User: What is the target, and where does the binder sit?

Reply: It is a NIPSNAP domain-containing protein from a Chloroflexota bacterium, possibly just one domain of it. The binder, an antibody Fv, covers a helical stretch and the neighbouring strands. All structures and binding changes here are computed, not measured.

User: Here are the sequences, numbered sequentially along each chain rather than by an antibody scheme.

Target: MIAQLRVYTINLGQMDAWLKIFHAEAMPLIRKHGMDVDGMWTDLPRERFIWFRTYQDEADMERRDAAFYGDPEWLELMDRIRAHEAHREITIVRQVSILS

Starting Fv: VH: EVQLVESGGGLVQPGGSLRLSCAASGFTFSGSYMHWVRQSPGKGLEWVARINYDGTSKRYADSVKGRFTISADTSKNTAYLQMNSLRAEDTAIYYCSRLNPVTDEGFGYWGQGTLVTVSS VL: DIQMTQSPILLSASVGDRVTITCRASQDINSWLAWYQQRTNGSPRLLIYSANSLQSGVPSRFSGSRSGTDFTLTISSLQPEDIADYYCQQALKTPWTFGAGTKVEIK

Structure prediction before any mutation:
Amino acid sequence: MIAQLRVYTINLGQMDAWLKIFHAEAMPLIRKHGMDVDGMWTDLPRERFIWFRTYQDEADMERRDAAFYGDPEWLELMDRIRAHEAHREITIVRQVSILS
Amino acid sequence: EVQLVESGGGLVQPGGSLRLSCAASGFTFSGSYMHWVRQSPGKGLEWVARINYDGTSKRYADSVKGRFTISADTSKNTAYLQMNSLRAEDTAIYYCSRLNPVTDEGFGYWGQGTLVTVSS
Amino acid sequence: DIQMTQSPILLSASVGDRVTITCRASQDINSWLAWYQQRTNGSPRLLIYSANSLQSGVPSRFSGSRSGTDFTLTISSLQPEDIADYYCQQALKTPWTFGAGTKVEIK
């Protein structure tokens, strides 16, 4: 299992608006394309939004991301999403088992 | 490896037509997203059009809207640009290109380009 | 449309020099900016996305930075293979627009 660790720096004063648009519009579209949202956090100063998007493997990631970004609904949303994000960083990560 | 190969460029008279092809390999074309970007001495690099793989979403730059038609054939893993009513300012190298699928940002994949010359 | 203004148009430098190319956006684009390299007779090659994120396979001597609407591509130690044209591109919204380019040559 792999994931994208996504860390977004949100424009000052826009975190509440960002959370509203992400919850109301982005999350339903992500789920429409079969992608899991494994946790969402802000940092304590509420300047960054931190979340994971999970996939079975790299081929699954490419397929689902391509379908998502090719969706007309994403194309209608993109400008508003990008207008809130001062910066973003995406790291592809692999799950490490936790032994008990 | 991802590969994009353009073809179909050539010399054409103003008002003429030409059809460009972009053959893709090394990735899943279904669910993919293809763009045309052109480069000319007068205007530099200019985004022209995009299509999602099944043709349900198409967008064009204002400079070509109504004259160019983008399409795709998933069975041949190929995108097309039908160029009609060609003008001298359409003279350019035409590239097909794909955004980085993880970021949806930046044209990470380019073909070699095909030259279109519109001249009387 | 968002206009991208590059400077300089031409940059002559020696091998080993630190090279800096700038790009200014006509409006705020956050960090939605990409940099491309194009060698003579070649296709554009993505170097940097999101203003400062290095594309896979690009040498670490390339880096990007942002100050407001001003963006900078830096080559820390110019190599002969870095002779090329360089372009910026805004990725905030369509139509995506490019700078006019900067030609880098060895003097």

Heavy-chain Val102, in CDR-H3, packs against target Met61 and makes backbone hydrogen bonds to target Arg6 and Tyr69. Does Val102Ile give the target a stronger partner?

Reply: No, an equivalent one is predicted. Isoleucine keeps those contacts, so its extra carbon seems tolerated but unhelpful. The starting design remains the parent sequence, the best so far, on which each trial builds.

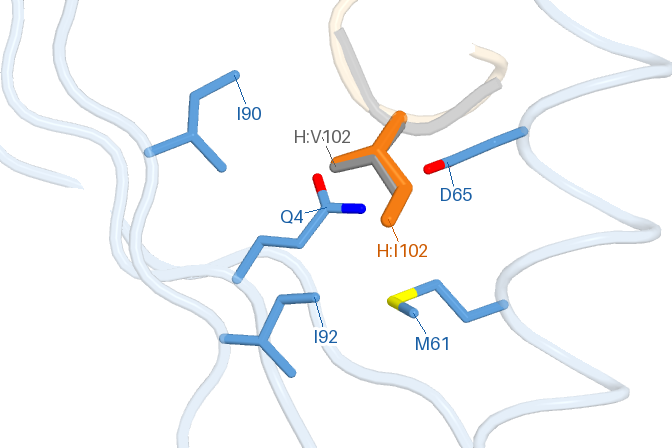
Heavy-chain Val102Ile near target Met61 and Ile92, with the old side chain gray, the new one orange and target residues blue. The close-ups each come from a single predicted structure, whose polar contacts are dashed; the discussion ignores those that don't recur across predictions.

User: Heavy-chain Ser57 rests on target Pro72, and light-chain Leu92 on target Arg82. Would heavy-chain Ser57Lys/light-chain Leu92Pro tighten or loosen the grip?

Reply: Loosen it greatly, the prediction says. No reliable binding arrangement emerges. Lysine may crowd the site, or proline may distort CDR-L3.

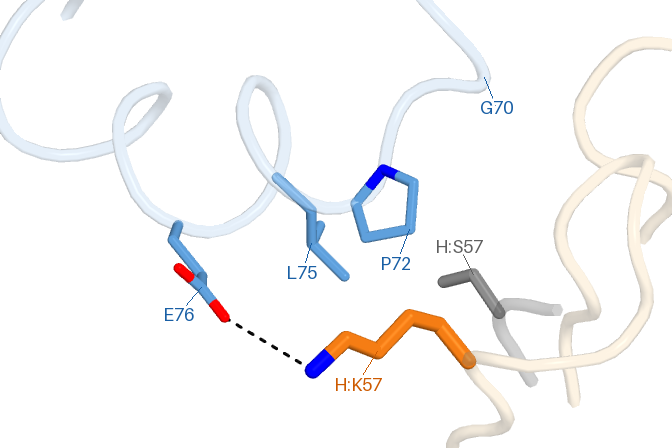
Heavy-chain Ser57Lys near target Pro72 and Leu75.

User: Heavy-chain Tyr33, in CDR-H1, lies against target Gly70 and Leu75. With Tyr33Thr, does the binder hold on any differently?

Reply: Yes, it is predicted to hold on better, and this becomes the parent sequence. Threonine keeps only the contact with target Leu75. A smaller side chain may let the loop settle closer to the helices.

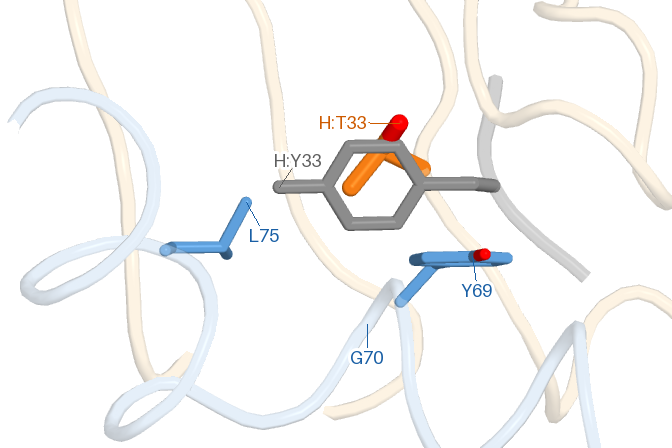
Heavy-chain Tyr33Thr near target Gly70 and Leu75.

User: Heavy-chain Ser32 touches target Ala66, while heavy-chain Pro101 grazes target Asp65 and Tyr69. Would Ser32Lys/Pro101Phe hold the target more firmly?

Reply: No, less firmly in the model. Phenylalanine reaches target Met61 and Glu62, but lysine only brushes target Ala66, and the light chain loses contacts with target His87. The added bulk may shift the whole Fv.

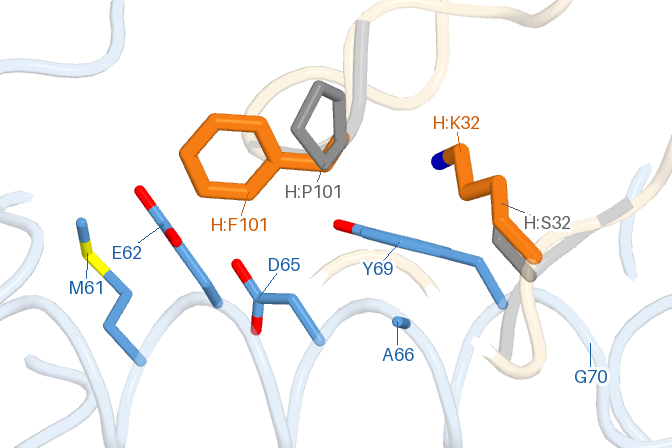
Heavy-chain Ser32Lys/Pro101Phe near target Met61, Glu62 and Ala66.

User: Heavy-chain Gly31 skims target Ala66 and Ala67, and light-chain Ser53 skims target Arg88. Does heavy-chain Gly31Pro/light-chain Ser53Val push affinity up or down?

Reply: Neither, by prediction. Proline still grazes target Ala66 and valine finds no lasting contact, suggesting that both positions are peripheral.

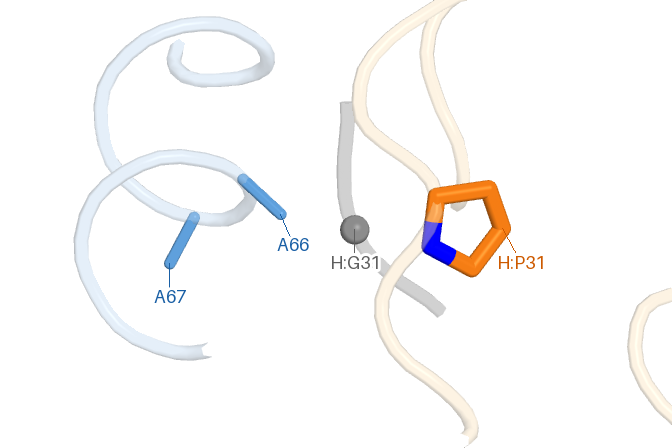
Heavy-chain Gly31Pro near target Ala66 and Ala67.

User: Heavy-chain Asn100 has no stable target contact, and the backbone of light-chain Ala91 hydrogen-bonds to target Arg82. Does heavy-chain Asn100Gln/light-chain Ala91Leu make a stronger partner?

Reply: Yes, a stronger one is predicted, and both mutations enter the parent sequence. Their own target contacts are unchanged, but heavy-chain Val102 now packs against target Gln4, and heavy-chain Glu105 against target Arg88. Heavy-chain Asp104 loses its hydrogen bond to target Trp74 and salt bridge to target Arg82. Either mutation might act indirectly by repositioning CDR-H3.

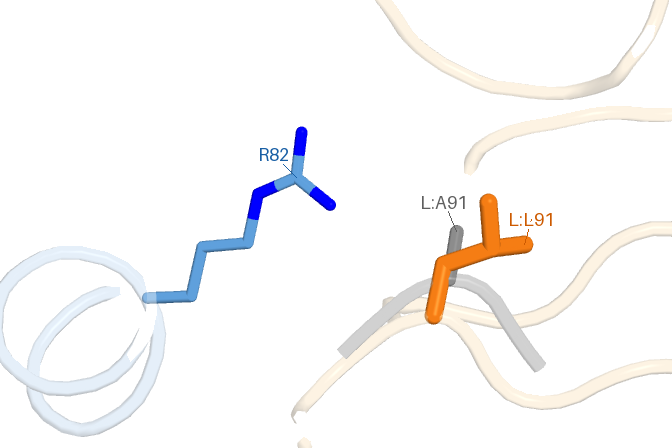
Light-chain Ala91Leu beside target Arg82.

User: In CDR-H2, heavy-chain Arg50 contacts target Leu75, and heavy-chain Ser57 contacts target Pro72. Would Arg50Tyr/Ser57Gly tighten or loosen the grip?

Reply: Loosen it sharply, in the prediction. Tyrosine still meets target Leu75, but glycine hardly reaches target Pro72. Heavy-chain Thr33 leaves target Leu75, and heavy-chain Ser32 loses its backbone bond to target Ala66. The stiff ring may displace CDR-H1, though glycine could also be responsible.

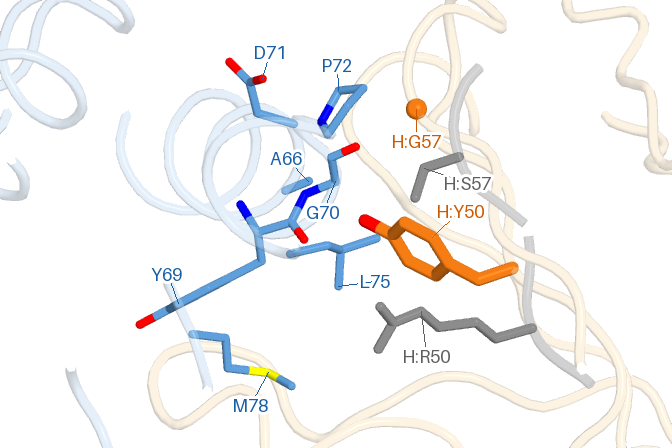
Heavy-chain Arg50Tyr/Ser57Gly near target Pro72 and Leu75.

User: If heavy-chain Ser57, against target Pro72, changes alone in Ser57Val, does the binder hold on differently?

Reply: Yes, it is expected to lose hold. Valine touches both target Pro72 and Leu75, but heavy-chain Arg50 comes off that leucine, and the light chain loses contacts with target Asn11 and Asp79. The branched side chain seems to displace a neighbour rather than fill a gap.

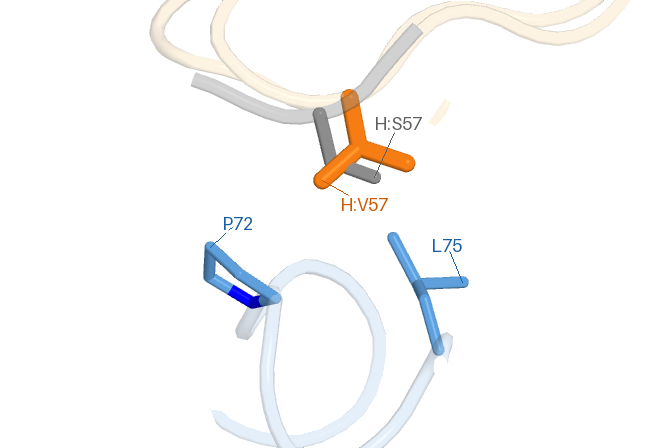
Heavy-chain Ser57Val beside target Pro72 and Leu75.

User: Heavy-chain Glu105 forms a salt bridge with target Arg88, and light-chain Leu92 leans on target Arg82. Would heavy-chain Glu105Asp/light-chain Leu92Gly hold more firmly?

Reply: Yes, more firmly as modelled, making this the parent sequence. Both new residues make only glancing contact. However, light-chain Thr94 gains backbone and side-chain hydrogen bonds to target Asp79, and heavy-chain Asp104 regains its bridge to target Arg82. Glycine may let CDR-L3 reseat, but neither mutation is isolated.

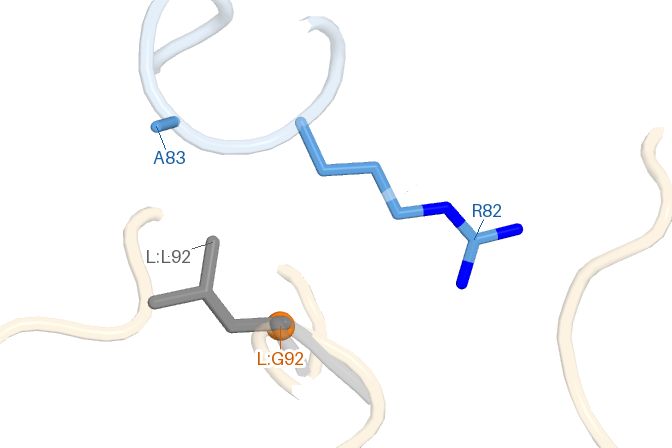
Light-chain Leu92Gly near target Arg82 and Ala83.

User: Heavy-chain Gly31 grazes target Ala66 and Ala67. Light-chain Trp32 packs against target Arg82, Glu85 and Arg88, hydrogen-bonding to the backbone of the first two. Does heavy-chain Gly31Ile/light-chain Trp32Asn move affinity up or down?

Reply: Down, according to the prediction. Isoleucine adds contacts with target Arg63, Ala66 and Ala67, but asparagine scarcely reaches the arginines the ring covered. Losing that broad surface probably outweighs the gains.

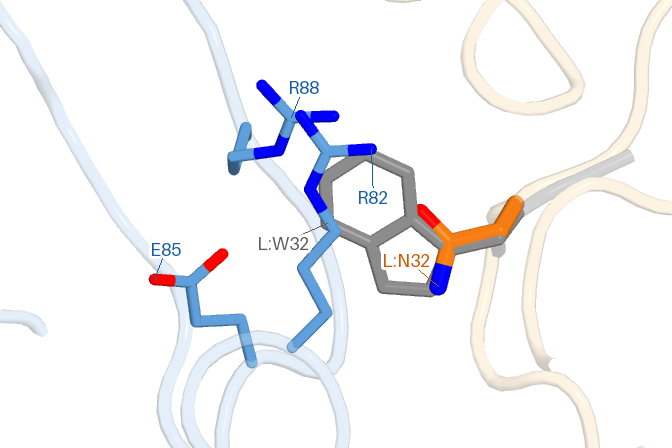
Light-chain Trp32Asn near target Arg82, Glu85 and Arg88.

User: Heavy-chain Thr33 touches target Leu75. Heavy-chain Asp104 packs against target Tyr69 and holds target Arg82 by a backbone bond and a salt bridge. Does Thr33Val/Asp104Asn make a stronger partner?

Reply: No, a comparable one is predicted. Valine touches the target only lightly, while asparagine keeps the packing and backbone bond without the salt bridge. That charge pairing may contribute little.

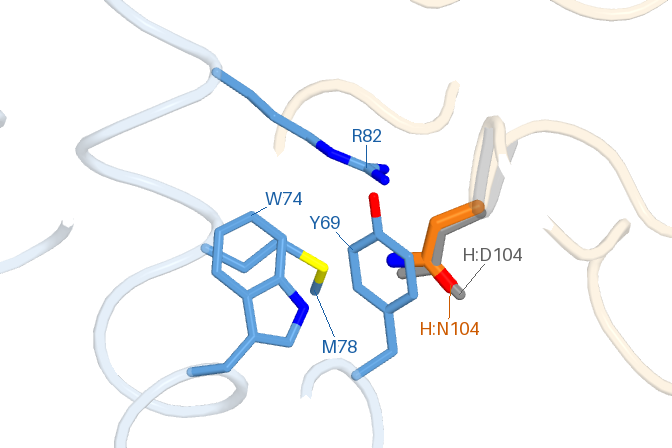
Heavy-chain Asp104Asn near target Tyr69 and Arg82.

User: Heavy-chain Val102 sits against target Gln4, Met61 and Ile92. Light-chain Ser31 hydrogen-bonds to the backbone of target Ala86 and touches target His87. Would heavy-chain Val102Glu/light-chain Ser31Val tighten or loosen the grip?

Reply: Loosen it drastically, by prediction, leaving no trustworthy model of the complex. Glutamate brings charge to a largely nonpolar spot, and valine removes a hydrogen-bonding hydroxyl. Either could be enough.

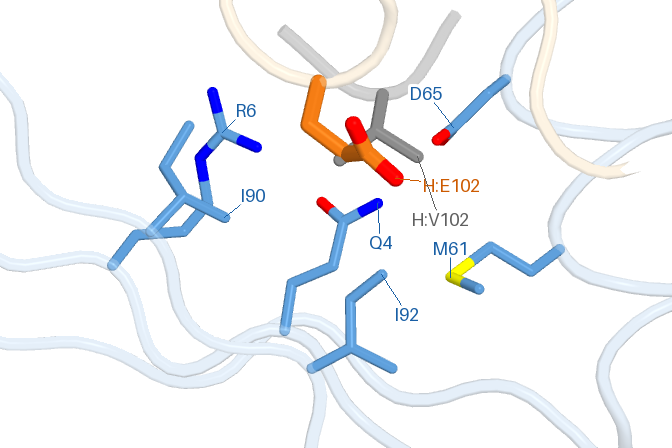
Heavy-chain Val102Glu near target Gln4, Met61 and Ile92.

User: Light-chain Trp32 covers target Arg82, Glu85 and Arg88. With Trp32Ser alone, does the binder hold on differently?

Reply: Yes, its predicted hold weakens. Serine makes no lasting contact, light-chain Leu91 loses its bond to target Arg82, and light-chain Thr94 loses those to target Asp79. The ring apparently both supplies packing and steadies CDR-L3.

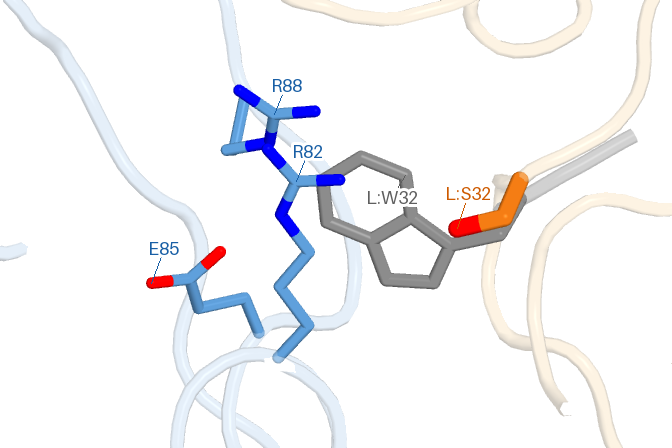
Light-chain Trp32Ser near target Arg82, Glu85 and Arg88.

User: Light-chain Asn30 hydrogen-bonds to target Asn11 and the backbone of target Arg82, Ala83 and Glu85. Light-chain Leu91 bonds to target Arg82 through its backbone. Would Asn30His/Leu91Glu hold more firmly?

Reply: No, less firmly in the model. Histidine keeps only the bonds to target Asn11 and Ala83, and light-chain Arg66 releases target Ala86. Glutamate retains the backbone bond. A compact amide may fit this network better, although the new charge could also cost something.

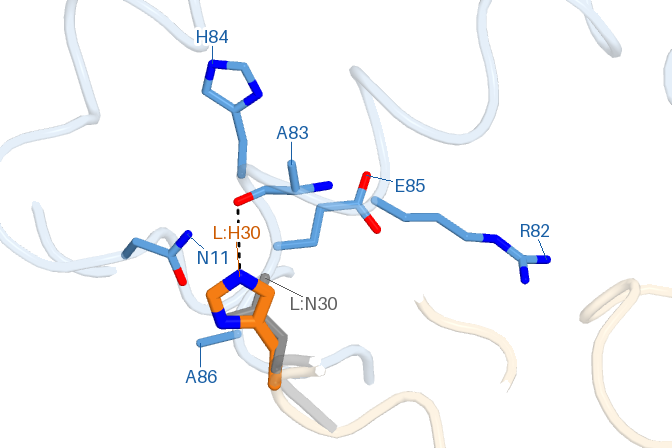
Light-chain Asn30His near target Asn11, Ala83 and Glu85.

User: Heavy-chain Arg98 has no persistent target contact in the parent sequence, while heavy-chain Asp104 meets target Tyr69 and pairs with target Arg82. Does Arg98Asp/Asp104Lys push affinity up or down?

Reply: Neither, the prediction suggests. Aspartate stays clear of the target, and lysine keeps the packing and backbone bond despite its reversed charge. As with asparagine, those contacts seem to matter more than the salt bridge.

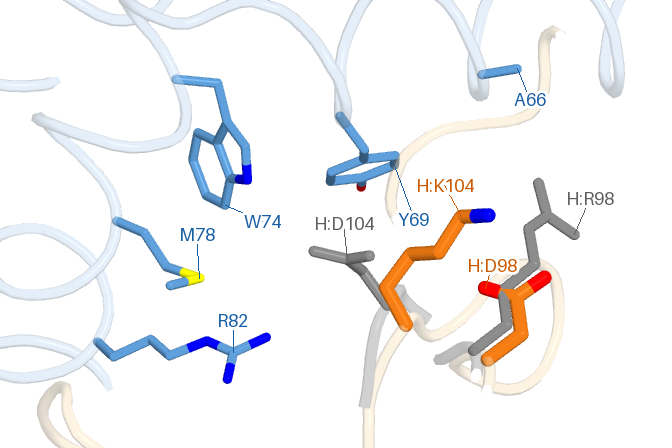
Heavy-chain Arg98Asp/Asp104Lys with target Tyr69 and Arg82.

User: Heavy-chain Asp105 just reaches target Arg88, which light-chain Trp32 covers along with target Arg82 and Glu85. Does heavy-chain Asp105Glu/light-chain Trp32Ser make a stronger partner?

Reply: No, a weaker one is predicted. Glutamate restores the salt bridge to target Arg88, but serine again makes no stable contact. The bridge appears unable to replace the ring.

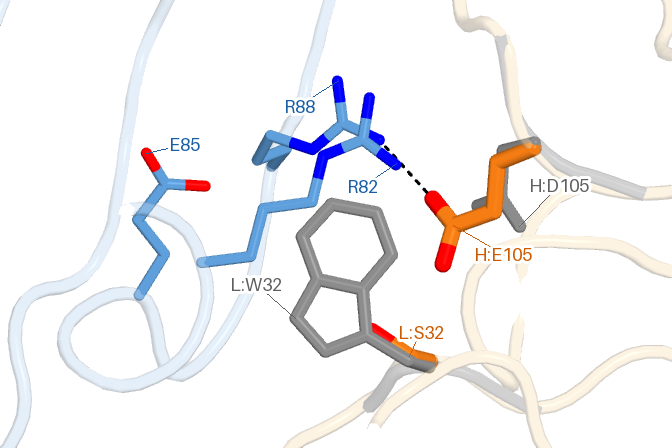
Heavy-chain Asp105Glu/light-chain Trp32Ser near target Arg82, Glu85 and Arg88.

User: Heavy-chain Phe27 brushes target Glu62, and heavy-chain Thr28 has no regular target contact. Would Phe27Tyr/Thr28Ser tighten or loosen the grip?

Reply: Neither, going by the model. Both new residues stay off the target, so these conservative mutations probably lie outside the working interface.

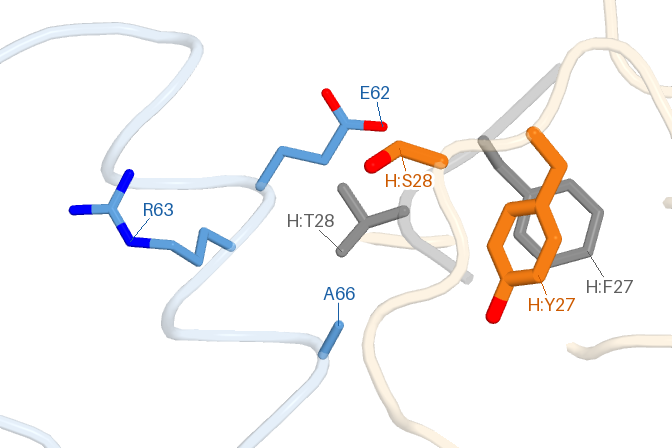
Heavy-chain Phe27Tyr/Thr28Ser near target Glu62 and Arg63.

User: Light-chain Ser31 bonds to the backbone of target Ala86 and touches target His87. With Ser31Val alone, does the binder hold on differently?

Reply: Yes, it is predicted to lose much of its hold. Valine merely rests on target Ala86, without either hydrogen bond, and neighbouring light-chain Asn30 and Trp32 lose contacts too. Serine likely anchors CDR-L1 to the target strand. This mutation could alone explain the earlier large loss, leaving heavy-chain Val102Glu unresolved.

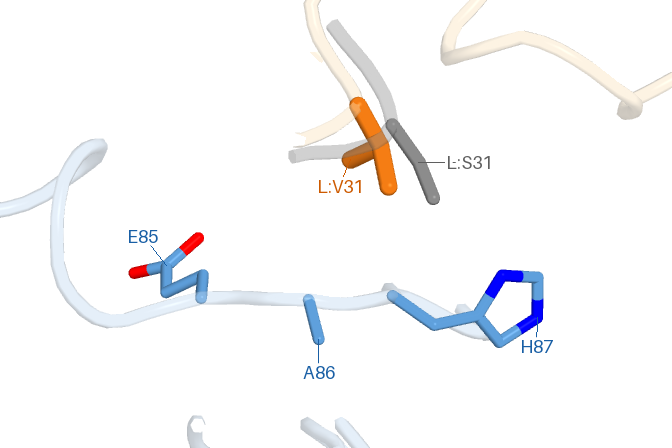
Light-chain Ser31Val near target Ala86 and His87.

User: Which design comes out best?

Reply: The one carrying heavy-chain Tyr33Thr/Asn100Gln/Glu105Asp and light-chain Ala91Leu/Leu92Gly. It is predicted to bind far better than the start, with a confidently modelled interface.

Final Fv: VH: EVQLVESGGGLVQPGGSLRLSCAASGFTFSGSTMHWVRQSPGKGLEWVARINYDGTSKRYADSVKGRFTISADTSKNTAYLQMNSLRAEDTAIYYCSRLQPVTDDGFGYWGQGTLVTVSS VL: DIQMTQSPILLSASVGDRVTITCRASQDINSWLAWYQQRTNGSPRLLIYSANSLQSGVPSRFSGSRSGTDFTLTISSLQPEDIADYYCQQLGKTPWTFGAGTKVEIK

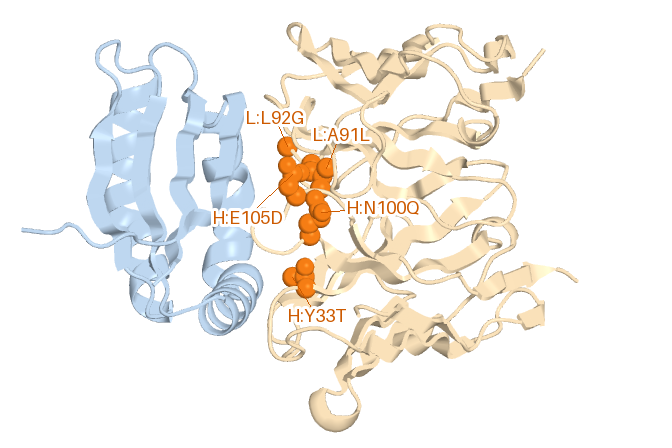
The final complex, with the target pale blue, the binder pale orange and side chains that differ from the start as orange spheres.

User: What does this target want from a binder?

Reply: The predictions favor a close fit between CDR-L1 and target residues 82 to 88: a small hydroxyl at light-chain 31, a broad tryptophan ring at light-chain 32 and probably an amide at light-chain 30. Light-chain glycine 92 accompanies favorable bonding between light-chain Thr94 and target Asp79.

CDR-H3 supplies backbone bonds to target Arg6, Tyr69, Arg82 and Arg88. Valine or isoleucine suits heavy-chain 102, while charge at heavy-chain 104 and 105 seems secondary. Near target Pro72 and Leu75, the predictions favor a compact residue at heavy-chain 33 and keeping heavy-chain Arg50 and Ser57.

They argue against shrinking the tryptophan, replacing light-chain Ser31 with valine, or adding bulk that gains a local contact while dislodging its neighbours.